# Substitutions in a nanobody against an Acinetobacter LprI-domain protein

The target was the lysozyme inhibitor LprI N-terminal domain-containing protein from Acinetobacter.

Target sequence: MLFLSISHAGNINNFRENYVNLSDAYFKSLDDQIQFEYGLKGKEKSNLEQLEAKQKECLVEKSKMNLHQLIIDRYSAYQRYMQDTDEIIQTKNEFKLNQNTAQEHYLALKNELKKTQFSC

Starting nanobody, numbered sequentially along the chain: QVQLVESGGGVVQPGRSLRLSCAASGFTISYYYMGWYRQAPGKQRELVASISGGLGSTNYADSVKGRFTISRDNSKNTMYLQMNSLKPEDTAVYYCAKIGYSIFRGAEYYWGQGTQVTVSS

Folding the sequences together gives this model.
């Protein structure tokens, strides 16, 4: 028994759409971090700028974790998608190992930024 | 193999317009985060405009908002940068890029060779 969704964008079984959305979120977070650091160009960061830099880093780790989790959960779909686009296929174990590292980093930053205006 | 070929650069007077093209081969541009970057002499390469895979959401550097427009034509596998109201500070080599995800590097940039834009009176 299938429920038709109003929007194709809401189809949670569509790996391609989810992968594109999560990778785009990651690349935007990374680009925001790079632009923030370039704006500071060699200056010593103020205390608030140090917290803001950590928030940018936290958002990069968060978006990376979300992308990794999709790939781990849907690894067969990931393999097919990479083959269809002639991209390098990285192993499920590589994603799991890097996911553990990203989670540890994210939780450390989240805890440090807790109760600041730069929480993530 | 991924190839990106920029074209459309040149020498123009301030206030004029140029349209850059980035012809892509070896991949489907609508699946990827793509961007235009520029590098002026003695400066770091900076993001000018980007377009997301899928929905095609755009982002612009503050210095070009309202003057530059990024777009793509998926049937030609080509990305564009329309540059209006050009200023001398827009002088740079302009690069298109495909950005891929890599566990090892985070973002992996695939660059074209660049096209020179010179805005001078």
């Amino acid at each position: 028994m299938l429920f038709l969704s109003i929007s194709h964008a809401g189809n949670i079984n569509n790996f391609r759409e989810n992968y594109v959305n999560l990778s785009d979120a990651y690349f935007k977070s990374l680009d925001d971090q790079i632009q923030f650091e370039y704006g500071l160009k060699g200056k010593e960061k103020s205390n608030l700028e140090q917290l803001e830099a950590k928030q940018k880093e936290c958002l990069v780790e968060k978006s990376k974790m979300n992308l990794h989790q999709l790939i781990i959960d849907r690894y067969s779909a990931y393999q097919r998608y990479m083959q269809d686009t002639d991209e390098i296929i990285q192993t499920k174990n590589e994603f799991k190992l890097n996911q553990n590292t990203a989670q540890e980093h994210y939780l450390a930053l989240k805890n440090e930024l807790k109760k600041t205006q730069f929480s993530c | 193999q991924v190839q990106l070929v920029e074209s459309g650069g040149g020498v123009v007077q301030p206030g004029r317009s140029l349209r850059l093209s980035c012809a892509a081969s070896g991949f489907t541009i609508s699946y990827y985060y793509m961007g235009w970057y520029r590098q002026a002499p003695g400066k770091q390469r900076e993001l000018v405009a980007s377009i997301s895979g899928g929905l095609g959401s755009t982002n612009y550097a503050d210095s070009v908002k309202g003057r530059f427009t990024i777009s793509r034509d998926n049937s030609k596998n080509t990305m564009y940068l329309q540059m209006n109201s050009l200023k001398p500070e827009d002088t740079a080599v302009y690069y298109c890029a495909k950005i891929g995800y890599s566990i090892f590097r985070g973002a992996e940039y695939y660059w074209g060779q660049g096209t020179q834009v010179t805005v001078s009176s």

Nothing here was measured: both the structures and the effects on binding are computational predictions.

## 1. Y33I and Y101K

The first step replaced two binder tyrosines. Y33 in CDR1 lay against the target's D24 and F27, while Y101 in CDR3 rested against target Y26, L67 and H68 and hydrogen-bonded to the histidine.

The pair was predicted to impair binding, and the starting design remained the template. The variant could not be placed reliably on the target. Losing aromatic rings from a largely hydrophobic surface was a plausible cause, though the two effects could not be separated.

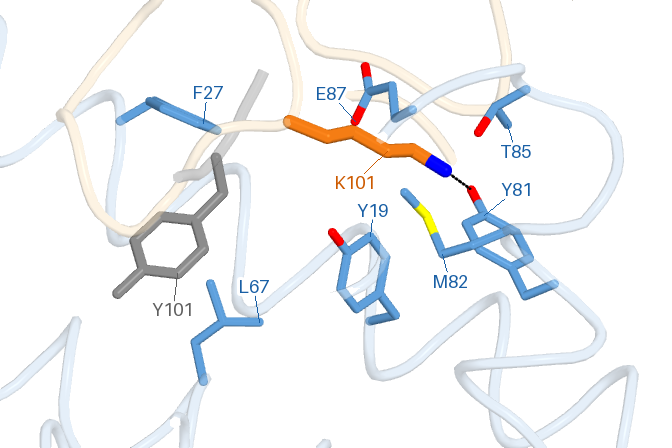
Y101K near target F27, L67, Y81 and E87, with the old side chain in gray, the new one in orange and target residues in blue. Each close-up shows one of several predicted models, with close polar atoms joined by dashes; the discussion ignores those that don't recur across predictions.

## 2. S30T and Y31S

In CDR1, S30 had no consistent partner, and Y31 leaned on the target's R16 and T85.

These substitutions were predicted to improve binding, and both entered the template. T30 grazed target V20, and S31 hydrogen-bonded to target R16. Binder V2 also gained packing and a backbone hydrogen bond with target D86, while binder Y32 lost its bond to target T85. A smaller residue at 31 may have let the loop settle more comfortably, but this step alone could not assign the credit.

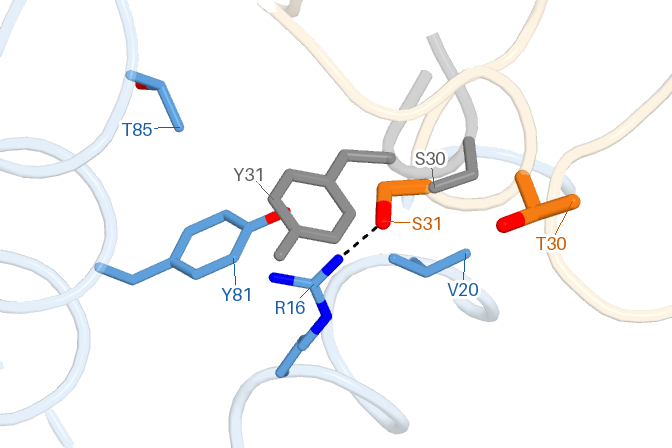
Y31S and S30T with target R16, V20, Y81 and T85.

## 3. S102D and I103V

S102 in CDR3 only brushed the target's Q90. Its neighbor I103 made a backbone hydrogen bond to that glutamine and nestled among target Q90, E94, F95 and N98.

Predicted binding improved greatly, and the variant became the template. D102 still only brushed Q90, whereas V103 kept the isoleucine's contacts and added target H68. Binder Q44 and F104 picked up packing with target Y38 and E94, respectively, and binder S52 bonded to target D24, although the bond from V2 to target D86 went. The shorter valine perhaps fitted this patch better, but the aspartate may also have contributed.

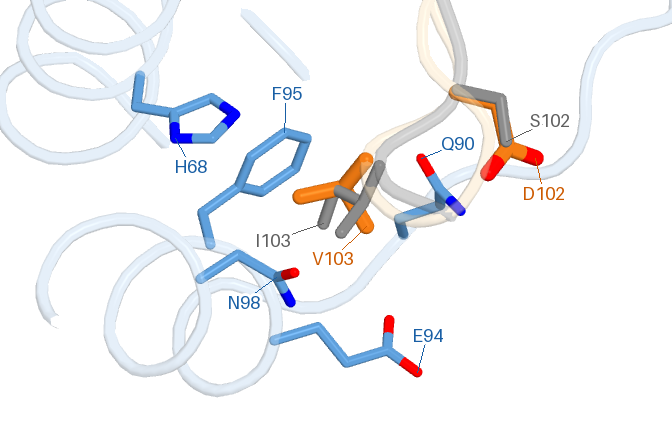
I103V and S102D beside target H68, Q90, E94, F95 and N98.

## 4. G106W

G106 in CDR3 made glancing contact with the target's Y26.

Tryptophan here was predicted to impair binding severely and was not kept. No dependable arrangement of the complex emerged. There was probably too little room for an indole ring, or the loop needed the backbone freedom of glycine.

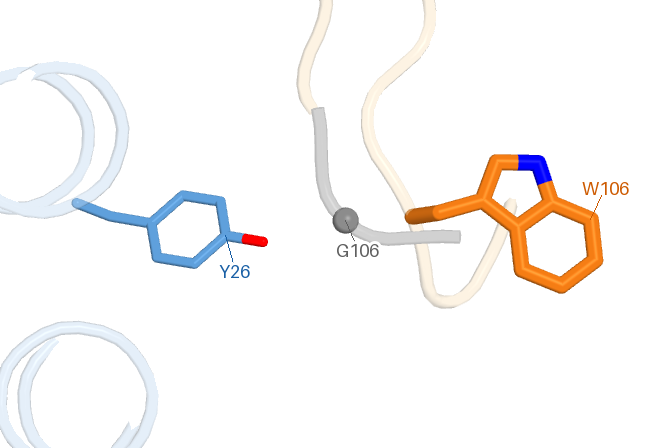
G106W laid onto the earlier design's pose, next to target Y26.

## 5. F104I

The ring of F104, also in CDR3, lay against the target's E94.

The change to isoleucine was predicted to improve binding and was carried forward. I104 only skimmed target Q90 and N98. Elsewhere, hydrogen bonds formed from binder Y32 to target E87 and from the binder's G54 backbone to target D24. Binder S31 and S52 lost their bonds to target Y81 and D24, respectively, and binder Q44 left target Y38. These exchanges did not clearly explain the gain, though a bulky ring beside a glutamate may have offered little.

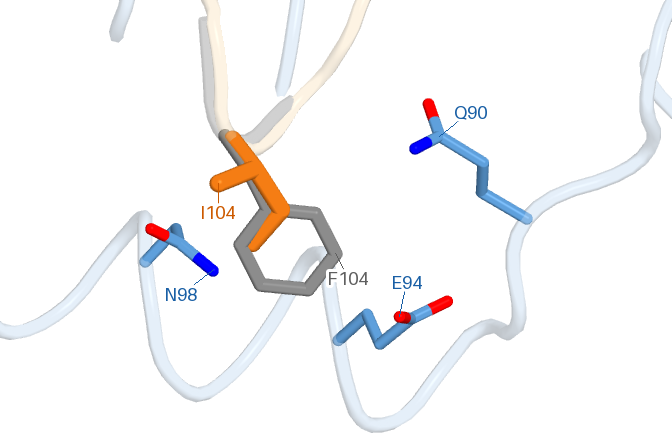
F104I with target Q90, E94 and N98.

## 6. I99Y and V103A

This step enlarged one CDR3 side chain and trimmed another. I99 sat on the target's F27, and V103 occupied the patch formed by target H68, Q90, E94, F95 and N98.

Together they were predicted to impair binding sharply, so the template stood. The nanobody shifted on the target. Y99 still met F27 and hydrogen-bonded to target D31, while A103 made backbone bonds to Q90 and N98 but packed against F95 alone. Crowding at 99, an underfilled patch at 103, or both may have outweighed the added hydrogen bonds.

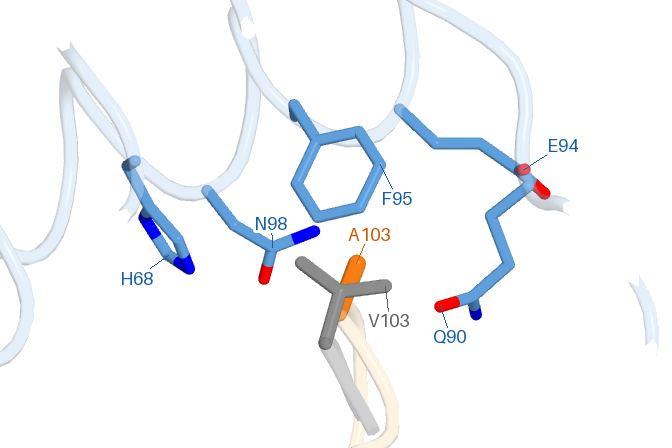
V103A among target H68, Q90, E94, F95 and N98.

## 7. I99R

Next I99, the CDR3 partner of target F27, was changed on its own.

A large impairment of binding was predicted, and isoleucine stayed. R99 kept the F27 contact and formed a salt bridge with target D31, while binder V103 lost touch with target E94. Tyrosine and arginine had both reached D31 without apparent benefit, which suggested that this position suited a compact hydrophobic residue. A salt bridge does not always repay the cost of removing water from its charges.

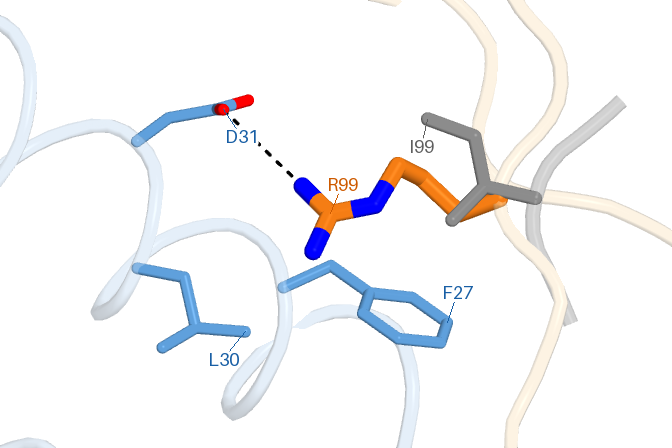
I99R near target F27, L30 and D31.

## 8. S52M and G53D

Both of these CDR2 residues engaged the target's D24, S52 by packing and G53 through a backbone hydrogen bond.

The double substitution was predicted to impair binding heavily and was dropped. The variant had no trustworthy placement. An aspartate so close to D24 could have been repelled, and methionine could have obstructed the close approach of the backbone.

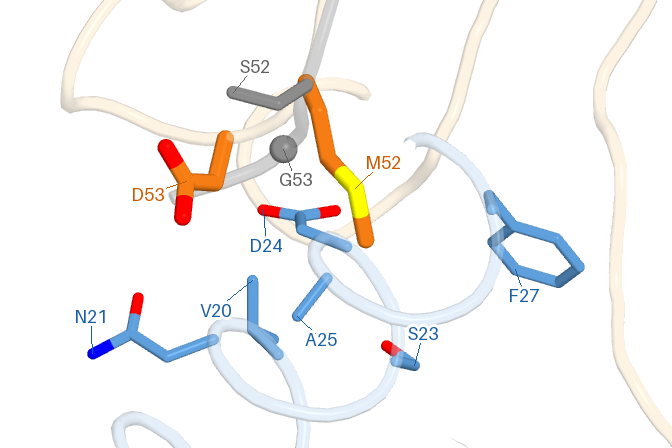
S52M and G53D laid onto the earlier design's pose, near target V20, N21, D24 and F27.

## 9. S31D and Y101S

In this template, S31 of CDR1 lightly touched the target's V20 and Y81. Y101 of CDR3 still lay against target Y26, L67 and H68, with its hydrogen bond to H68.

Binding was predicted to be strongly impaired, leaving the template unchanged. The modelled complex was too uncertain to show new contacts. As in step 1, removal of the Y101 ring was a likely cause, but again a second substitution shared the suspicion.

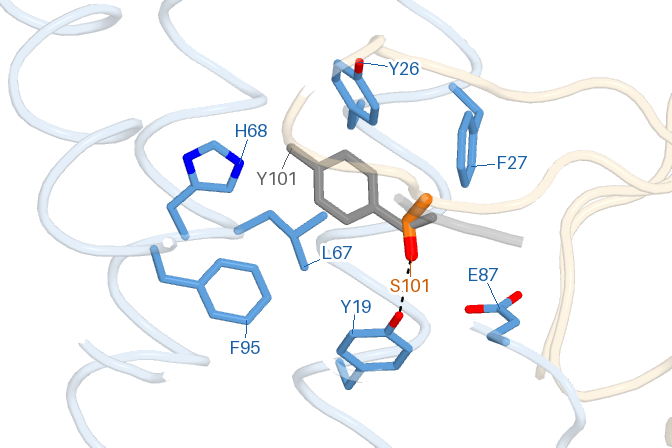
Y101S with target Y26, F27, L67 and H68.

## 10. S31Y

This step returned CDR1's S31, at the fringe of target V20 and Y81, to the starting tyrosine.

The reversal was predicted to impair binding greatly, and serine was retained. Y31 lay against target D84 and T85. Binder Q44, Y101 and V103 gained contacts, but binder Y33 lost target K28, and the G53 and G54 backbones lost their bonds to target D24. The large ring seemed to be accommodated at the expense of CDR2, which supported Y31S as a contributor in step 2.

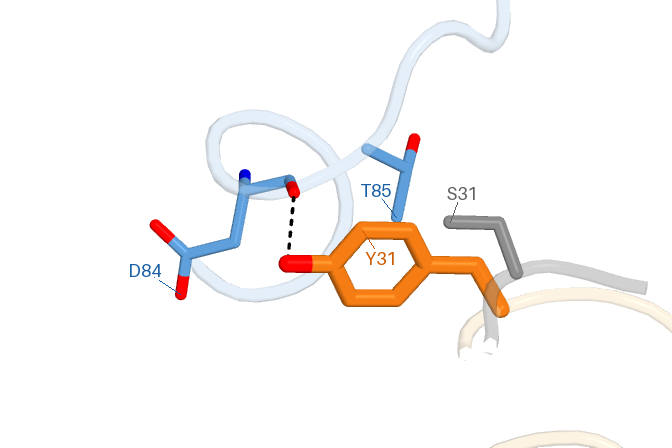
S31Y beside target D84 and T85, with the old binder laid onto the new pose.

## 11. L55D

L55 in CDR2 made no lasting contact with the target.

Aspartate was predicted to improve binding and joined the template. D55 had no regular partner either, and the only gain was between binder Y101 and target F27. The contacts did not really explain the result, though longer-range attraction to the target's K28 was one possibility.

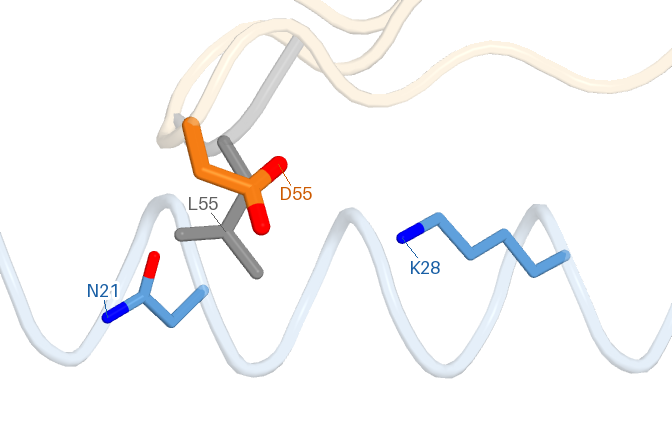
L55D with target N21 and K28.

## 12. Y32S

Y32 in CDR1 rested against the target's loop residue E87 and hydrogen-bonded to it.

Shortening it to serine was predicted to impair binding, so the tyrosine remained. S32 made no consistent contact, presumably because it was too short to engage E87 as the ring and its hydroxyl had.

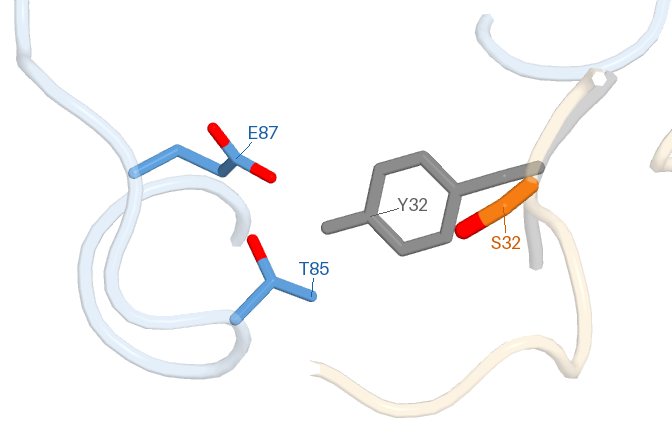
Y32S near target T85 and E87.

## 13. Y33W and G54N

By now Y33 of CDR1 lay across the target's D24, F27 and K28 and hydrogen-bonded to target D31. G54 in CDR2 bonded to D24 through its backbone.

The prediction was for severely impaired binding, and neither substitution was kept. W33 preserved the packing but lacked the D31 bond, while N54 kept the backbone bond and added one to target N21. Binder L47, S52 and Y101 lost their packing with target D31, D24 and F27, respectively. Extra bulk at either position may have eased these residues off the helix.

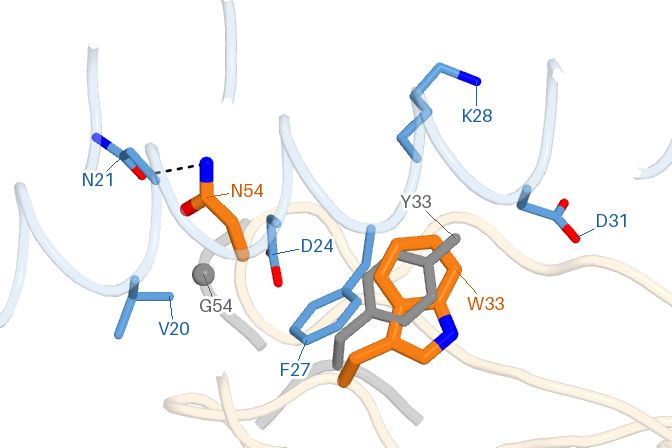
Y33W and G54N along target N21, D24, F27, K28 and D31.

## 14. Y33T

Here Y33 alone was replaced, at the CDR1 site facing target D24, F27, K28 and D31.

Threonine was predicted to impair binding drastically, and the template held. No convincing binding position was found. A short, branched side chain probably could not span successive turns of the target helix as tyrosine did, an explanation that also fitted isoleucine in step 1.

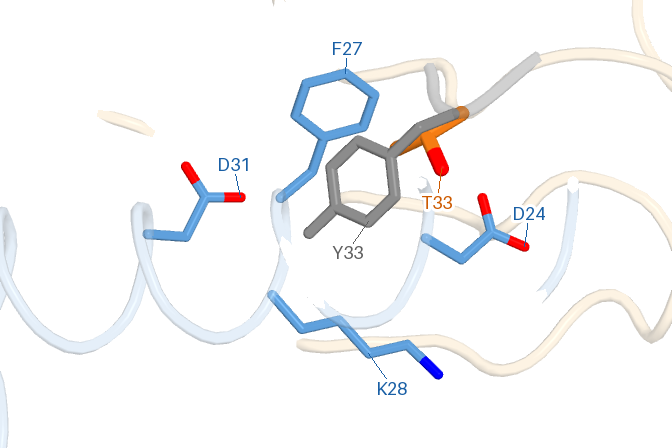
Y33T laid onto the earlier design's pose, with target D24, F27, K28 and D31.

## 15. Y32S and Y33S

Both adjacent CDR1 tyrosines became serine. Y32 had engaged target E87, and Y33 the target helix from D24 to D31.

This combination was predicted to impair binding by a wide margin and was set aside. S32 did hydrogen-bond to E87 this time, though without packing, and S33 only grazed target D24 and F27. Binder L47 lost target D31, binder G53 lost its bond to D24, and binder S52 exchanged packing with D24 for a hydrogen bond. The penalty exceeded that of Y32S alone, pointing again to the Y33 ring.

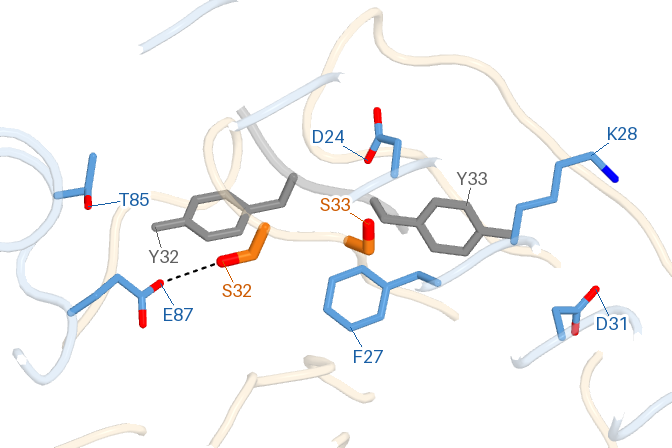
Y33S and Y32S with target D24, F27, K28, D31, T85 and E87.

## 16. Y109F

Y109, near the end of CDR3, made marginal contact with the target's D31 and I34.

Removing its hydroxyl left predicted binding essentially unchanged, and the template was kept. F109 had no persistent contact, suggesting that the hydroxyl had contributed little.

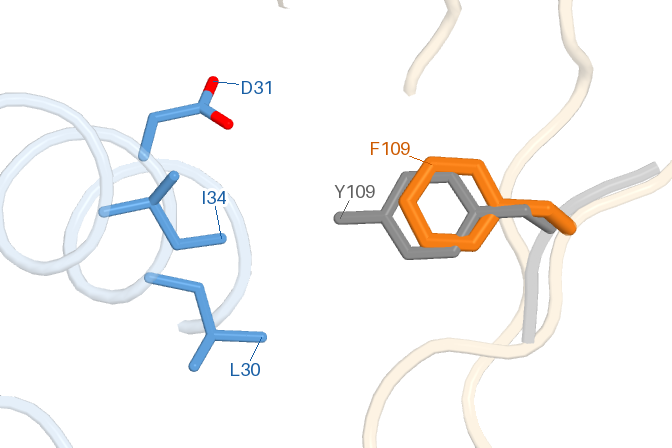
Y109F near target L30, D31 and I34.

## The final design and what the target favored

The best design was the template from step 11, carrying S30T, Y31S, L55D, S102D, I103V and F104I. It was predicted to bind far better than the start, with a confidently modelled interface.

Final sequence: QVQLVESGGGVVQPGRSLRLSCAASGFTITSYYMGWYRQAPGKQRELVASISGGDGSTNYADSVKGRFTISRDNSKNTMYLQMNSLKPEDTAVYYCAKIGYDVIRGAEYYWGQGTQVTVSS

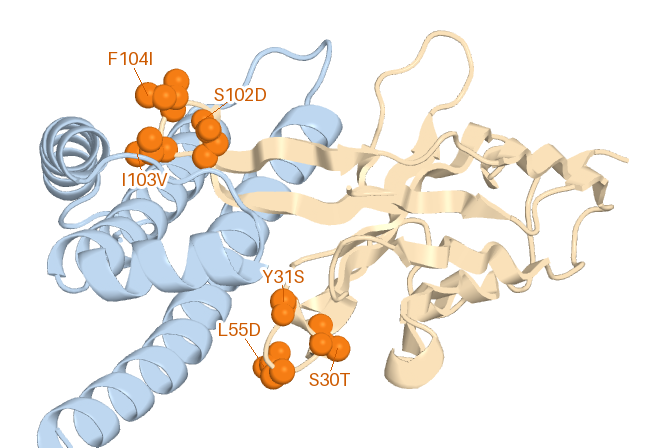
The whole final complex, with the target in pale blue, the binder in pale orange and side chains that differ from the start as orange spheres.

The predictions favored a binder that surrounded the target's F27 with tyrosines at 33 and 101 and the compact hydrophobic residues I99 and A107. Both tyrosines combined packing with a hydrogen bond, Y33 to target D31 and Y101 to target H68. Small CDR2 residues, S52, G53 and G54, brought the backbone close to target D24, while framework Q44, E46 and L47 covered the stretch from target D31 to Y38.

At the target's loop, binder Y32 hydrogen-bonded to E87 and binder K98 formed a salt bridge with it, although K98 was never varied. Binder D102 and V103, favored as a pair, bonded to target Q90, with the valine filling the patch around target H68 and F95. At the binder's edges, the predictions preferred serine at 31, bonded to target R16, along with aspartate at 55 and isoleucine at 104.

They disfavored large rings at binder positions 31 and 106, arginine at 99, and loss of the tyrosine at 32 or 33. Paired substitutions also argued, less directly, against replacing Y101, enlarging residues 52 to 54, or combining tyrosine at 99 with alanine at 103. Overall, predicted binding favored a close fit around the target's F27 and D24 over extra polar contacts made with bulkier side chains.